The target is an ImmA/IrrE family metallo-endopeptidase from the Bacillus cereus group.

Target sequence: MCRWIDLKIQHLITKYGTADPFELACALNITIVPSYSAKIFGLFTTYKRVKMIHIYDELSEEMKRFICAHELGHAILHPEVNTPFMRENTLLSTEKIEVQANYFATKLLLSEQDFSKYQTKAQVLMTCGIPPEMQRFLK

Starting minibinder sequence: NKEEEKEVEKQNRELLEILGKYGEEAIEEVIKILENLVKVLGTKDSKDFLKDFKKAYKKWKKEQ

Predicted starting complex, target first:
């Protein structure tokens, strides 16, 4: 389903030497800005040539990291689309571009570590700070 | 300049069309986000973004 996304992730990691979504955003000249709307957890915007990812400041550090990876997915995969991350609803979205952004975020964050065959999917996601709803993207 | 203004109008319009699918409440939440952007950055561009987006929203509402 998403082999082309896997290839894009590998290209980014190879080109910039990191899988950290905040470091990748910096490398891509995307400014990370705290926001204070509890209804929108994340949003990617462009104004003139300035690119920004807005992240709800009261989220846990793990959730902020996931939201950053998700919005980065939009910036890489869907550069002409400005779809908001609507609270927890977007975690379960079936919209194609949101599924792809969630997949991107999940695979990017998983790429930082190797896991034994004895760990459960839930343990793997928890170790990487990935929401449990992303379990559907693990094999 | 004129090319920048056209690009800003296009970007704001695209955002409004997407947000409108969630309802005007989502647009109002983005206005709050842009108000906080002004607070965080305080730059001319952040202030202009808020102003330009509000102007675009007003026009968008009349077209509904």

All structures here are computed, so every effect on binding is a prediction rather than a measurement.

Problem 1. The starting design, the first incumbent, receives E29W, I33T and D45H. Binder Glu29 hydrogen-bonds to target Ser37 and touches Lys39 and Ile40; binder Ile33 rests against target Ser35, Ser37, Ile40 and His54; binder Asp45 forms a salt bridge with target Lys48. What happens?

Solution. The modelled interface deteriorates sharply. Trp29 loses the hydrogen bond, Thr33 gains one to Ser35, and neither reaches Ile40. His45 trades the salt bridge for contact with target Tyr47 and Val50. Poorer coverage of Ile40 may contribute.

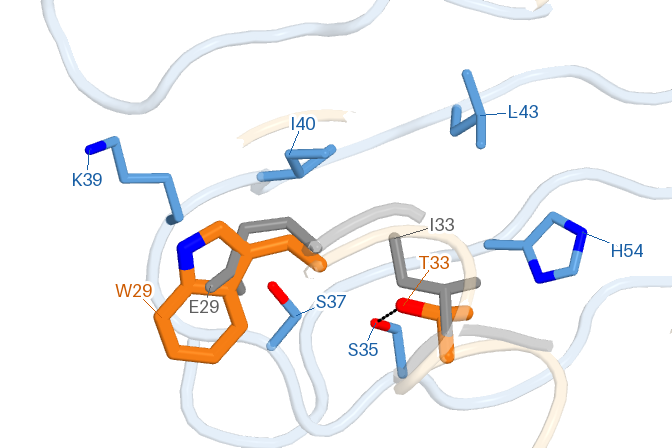
I33T and E29W near target Ser35, Ser37, Lys39 and Ile40, with old side chains gray, new ones orange and target residues blue. Dashes in these pictures mark polar contacts in a single prediction; the text follows the consensus of the predictions, so the two can differ.

Problem 2. E29I and D45T replace the same two acids, the partners of target Ser37 and Lys48. How does the design fare?

Solution. It is predicted to bind more weakly. Ile29 keeps target Lys39 and Ile40 but cannot hydrogen-bond to Ser37, while Thr45 meets Tyr47 and Val50. The new packing apparently fails to repay the lost polar interactions.

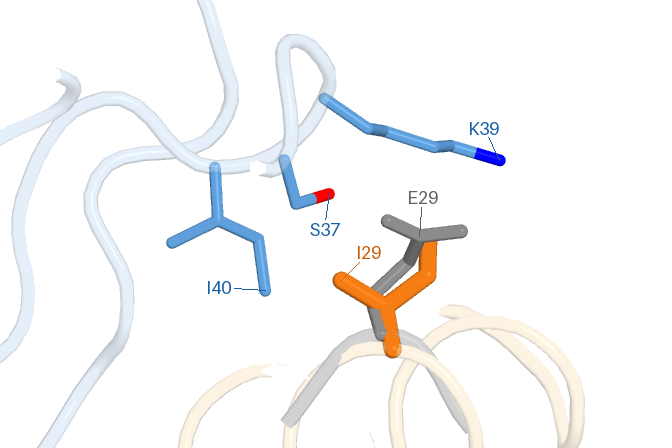
E29I beside target Ser37, Lys39 and Ile40.

Problem 3. V8M and E14Y alter helix 1, where Val8 touches target Tyr47 and Lys48, and Glu14 lies near the like-charged target Glu80. What follows?

Solution. The variant is less likely to bind, by the model. Tyr14 removes the repulsion and touches target Val81, but Met8 keeps only Tyr47, and neighboring contacts with Lys48 and Thr46 vanish. The helix may sit less snugly.

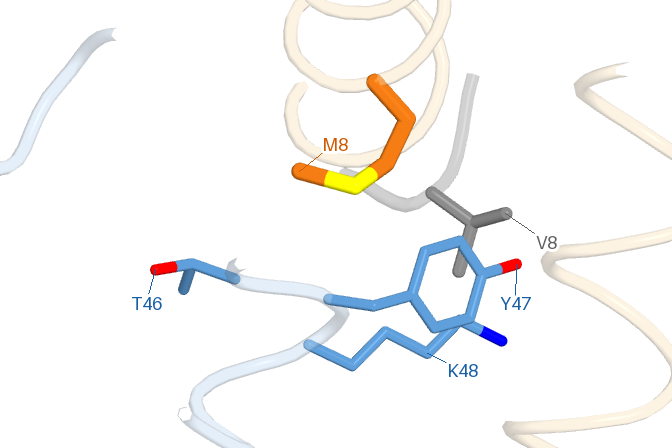
V8M beside target Thr46, Tyr47 and Lys48.

Problem 4. D45E lengthens the acid paired with target Lys48, and F49H replaces a helix 3 ring lying against target Thr45, Tyr47 and Met52. What is the effect?

Solution. Predicted binding is essentially unchanged, and the incumbent stays. Glu45 touches target Val50 without a salt bridge, and His49 retains Thr45 and Tyr47. Neither the bridge nor this Met52 contact seems essential.

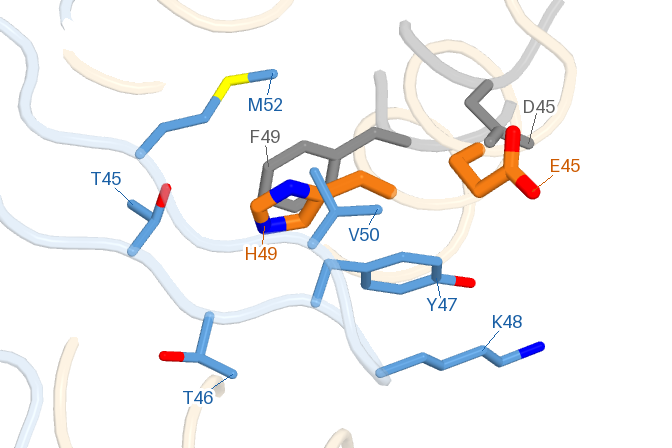
D45E and F49H near target Thr45, Tyr47, Lys48, Val50 and Met52.

Problem 5. What does F49H do alone, replacing the phenylalanine against target Thr45, Tyr47 and Met52?

Solution. The modelled interface holds steady, and the mutation is not kept. Histidine again misses Met52, and binder Asp45 loses its salt bridge. A smaller, polar ring evidently covers Thr45 and Tyr47 adequately.

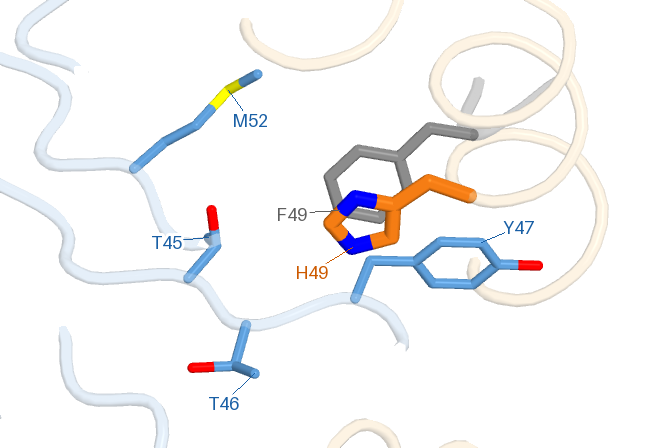
F49H beside target Thr45, Tyr47 and Met52.

Problem 6. E7L changes a residue with no consistent target contact, and D45L removes the acid paired with target Lys48. What results?

Solution. The pair is predicted to stabilize the complex and enters the incumbent. Leu7 lies against Lys48 and Leu45 against target Tyr47 and Val50, a hydrophobic patch that plausibly suits leucine. Binder Glu4 now pairs with Lys48, and binder Glu29 with target Lys39.

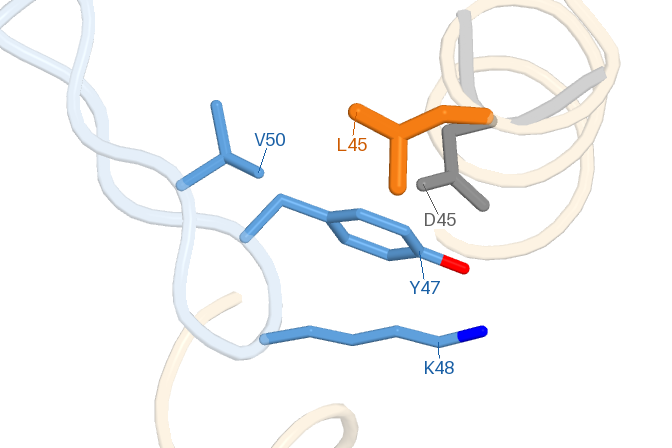
D45L beside target Tyr47, Lys48 and Val50.

Problem 7. L7I reshapes the side chain touching target Lys48, and I33V shortens the one against target Ser35, Ser37, Ile40 and His54. How does binding respond?

Solution. The model predicts weaker binding. Ile7 has no steady contact, Val33 keeps only Ser35 and His54, and binder Glu4, Val8 and Gln11 lose interactions with Lys48. Loosening at either site could be responsible.

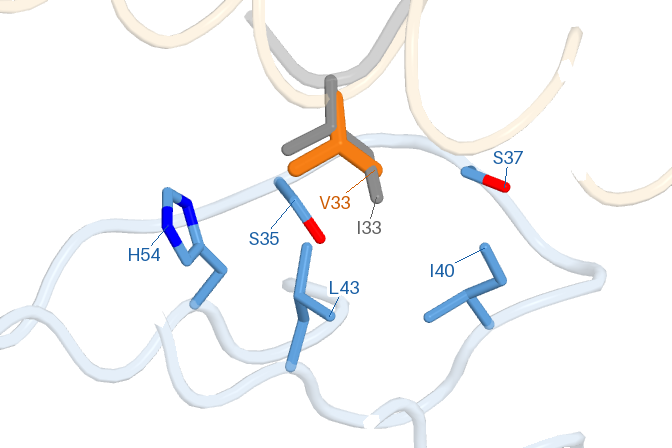
I33V near target Ser35, Ser37, Ile40 and His54.

Problem 8. L45D restores aspartate where leucine covers target Tyr47 and Val50, and F49H again replaces the ring by target Thr45 and Tyr47. What happens?

Solution. These mutations are predicted to destabilize the complex greatly. His49 keeps both contacts, but Asp45 hardly reaches the target, and binder Glu4, Leu7 and Val8 lose Lys48. Since F49H was neutral in the starting design, losing the leucine is the likelier cause.

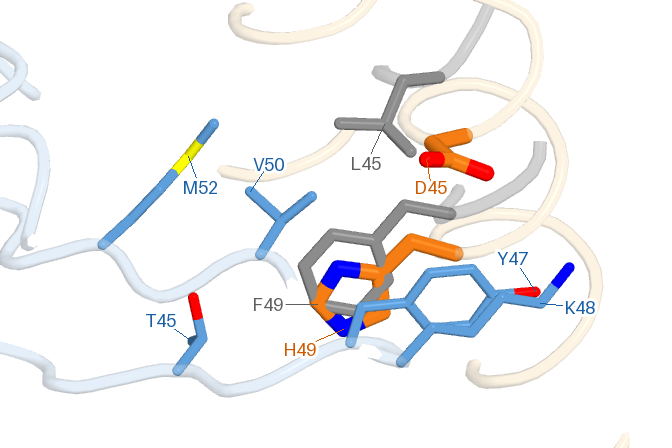
L45D and F49H near target Thr45, Tyr47, Lys48 and Val50.

Problem 9. E29K reverses the charge of a residue that hydrogen-bonds to target Ser37, touches Ile40 and pairs with Lys39. What is the outcome?

Solution. The modelled interface deteriorates. Lys29 merely touches Lys39, placing like charges together. An acid seems preferred here, consistent with the trials containing tryptophan and isoleucine.

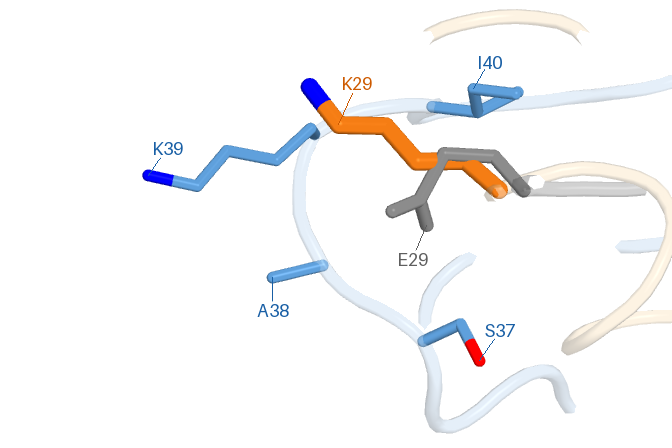
E29K beside target Ser37, Lys39 and Ile40.

Problem 10. Y22I replaces a helix 1 tyrosine resting on target Thr83, Pro84 and Met86. How does this trial turn out?

Solution. The design is predicted to bind more tightly and becomes the incumbent. Ile22 keeps Pro84 and Met86, and binder Val40 gains contact with target Pro34. These nonpolar neighbors may prefer a side chain without a hydroxyl.

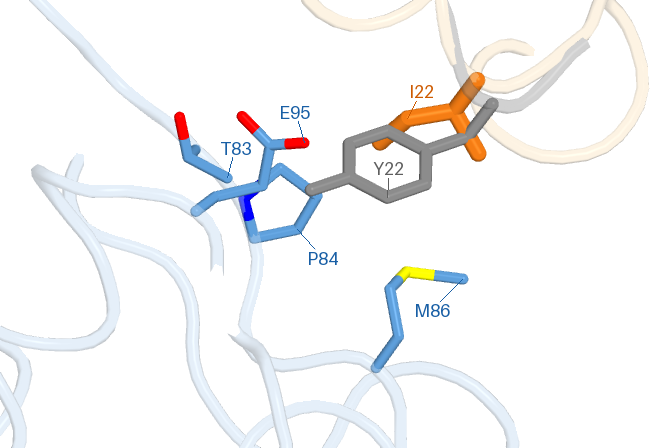
Y22I beside target Thr83, Pro84 and Met86.

Problem 11. N36R and V40I enlarge helix 2 residues touching target Tyr36 and Pro34, respectively. What changes?

Solution. Predicted binding stays level, and neither mutation is kept. Both new side chains lie against Tyr36, while binder Leu37 loses target His54. Contacts seem to be exchanged without net benefit.

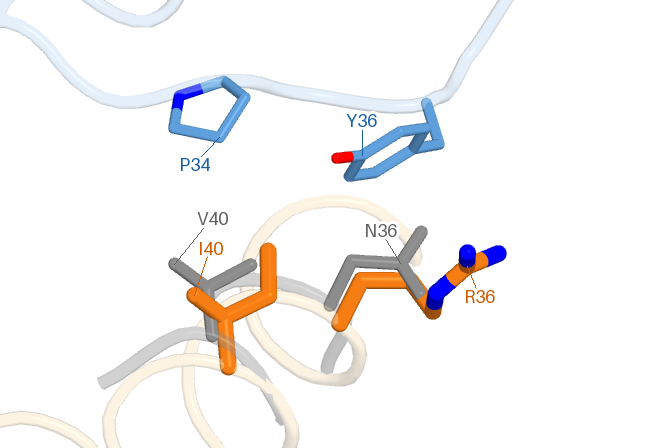
N36R and V40I beside target Pro34 and Tyr36.

Problem 12. L15H and L34Y replace two leucines, the first grazing target Leu43, Thr45 and Asn82, the second grazing target His54. What follows?

Solution. By the model, the variant is much less likely to bind. His15 meets Asn82 and Tyr34 reaches Leu43 and Thr45, but binder Glu4 and Gln11 lose target Lys48 and Thr46. The bulkier rings may disturb how the helices sit.

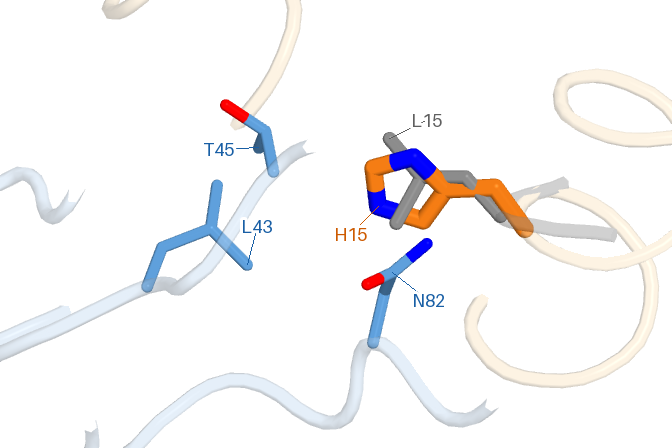
L15H beside target Leu43, Thr45 and Asn82.

Problem 13. I22F, L37E and S46A arrive together. Ile22 touches target Pro84 and Met86, Leu37 touches target Val33, Met52 and His54, and Ser46 has no steady contact. What is their effect?

Solution. The modelled interface improves, and all three join the incumbent. Phe22 spans target Met86 and Asn89, Glu37 hydrogen-bonds to His54 while keeping Met52, and Ala46 still makes no steady contact. The ring's reach and the new bond may help, but neither is tested alone.

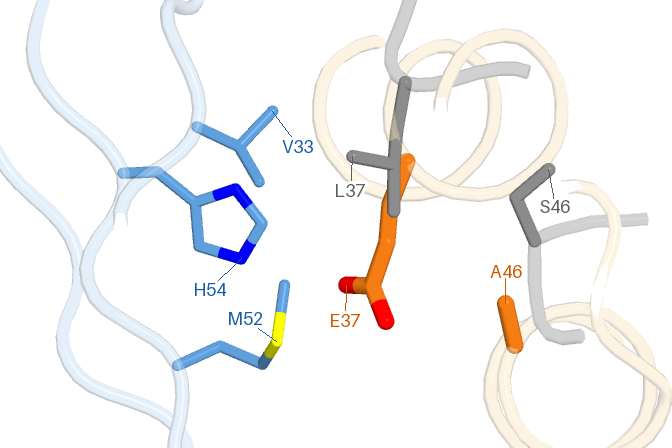
L37E and S46A, shown with target Val33, Met52 and His54.

Problem 14. L15H replaces the leucine now against target Asn82 and Pro84, and E37L removes the acid bonded to target His54. How does the complex respond?

Solution. The mutations are predicted to destabilize it. His15 hydrogen-bonds to Asn82 and the target Thr46 backbone but leaves Pro84, as does binder Ile18. Leu37 regains target Val33 but cannot bond to His54. The new hydrogen bonds may not offset these losses.

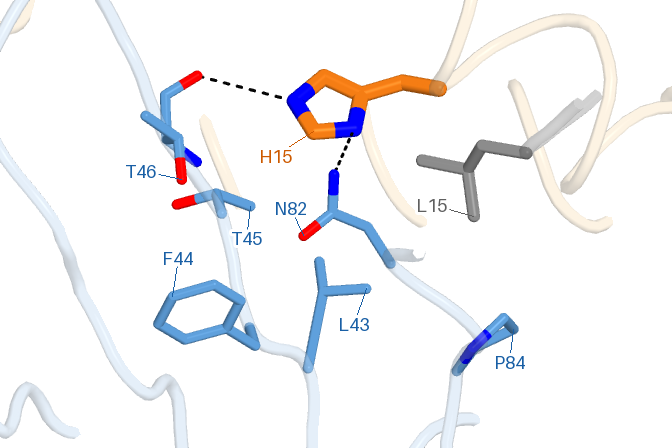
L15H near target Thr46, Asn82 and Pro84.

Problem 15. V30A, E37G and F49Q shrink three residues. Val30 grazes target Ile40 and Leu43, Glu37 engages target Met52 and His54, and Phe49 touches target Thr45 and Tyr47. What results?

Solution. Binding is about as likely as before, by the model, so the incumbent stands. Ala30 and Gly37 scarcely meet the target, while Gln49 hydrogen-bonds to Thr45 and keeps Tyr47. Either Glu37 is dispensable or other changes compensate.

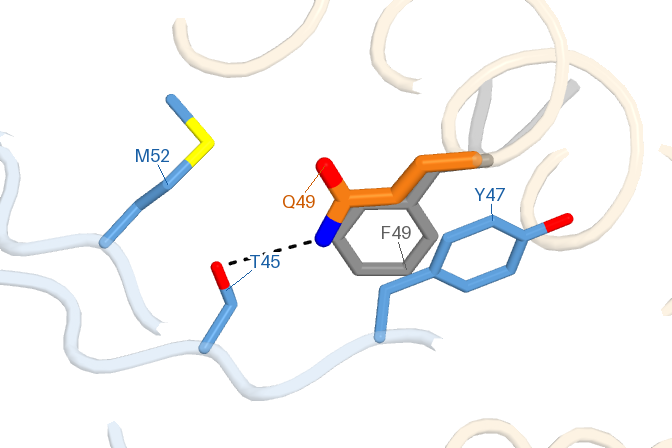
F49Q beside target Thr45, Tyr47 and Met52.

Problem 16. L15F enlarges the residue on target Asn82 and Pro84, and I33V trims the one against target Ser35, Ser37, Ile40, Leu43 and His54. What happens?

Solution. Predicted affinity barely moves, and neither mutation is kept. Phe15 touches target Leu43, Asn82 and Thr83. Val33 loses Ser37 and Ile40, but binder Val30 picks up Ile40. Valine thus seems tolerable in this setting.

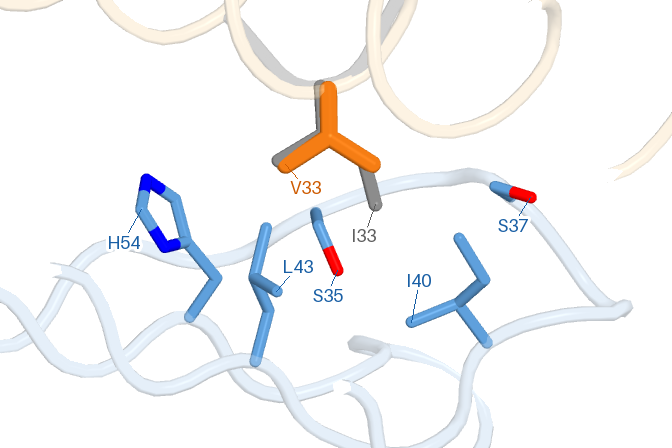
I33V near target Ser35, Ser37, Ile40, Leu43 and His54.

The best design comes from trial 13 and carries E7L, Y22F, L37E, D45L and S46A. It is predicted to bind far more tightly than the starting design, with a confidently modelled interface.

Final sequence: NKEEEKLVEKQNRELLEILGKFGEEAIEEVIKILENEVKVLGTKLAKDFLKDFKKAYKKWKKEQ

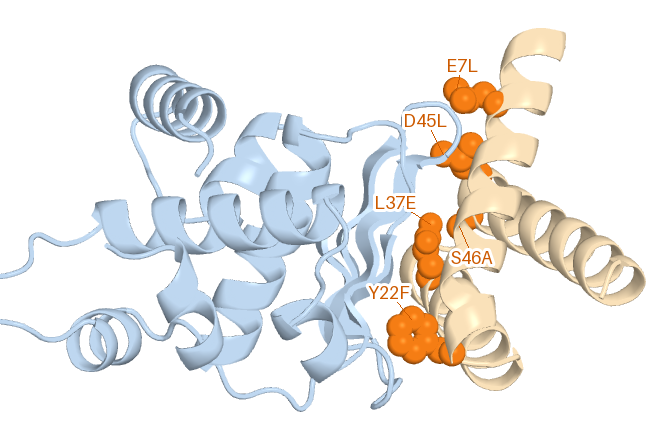
The final complex, with the target pale blue, the binder pale orange and side chains that differ from the start as orange spheres.

For this target, the predictions favor leucine at binder position 45 against target Tyr47 and Val50, and an acid at 29 beside target Ser37 and Lys39. They also favor a hydrophobic residue without a hydroxyl at 22, against target Met86. Nonpolar residues at 15 and 33 suit the surfaces around target Asn82 and Pro84 and around Ser35 and His54, respectively. Glutamate at 37 can bond to target His54 but may be optional, and position 49 accepts phenylalanine, histidine or glutamine against target Thr45 and Tyr47.

The predictions argue against lysine at binder position 29 and, less directly because other mutations accompanied them, against histidine at 15, a return to aspartate at 45, and changes that pull helix 1 away from target Lys48.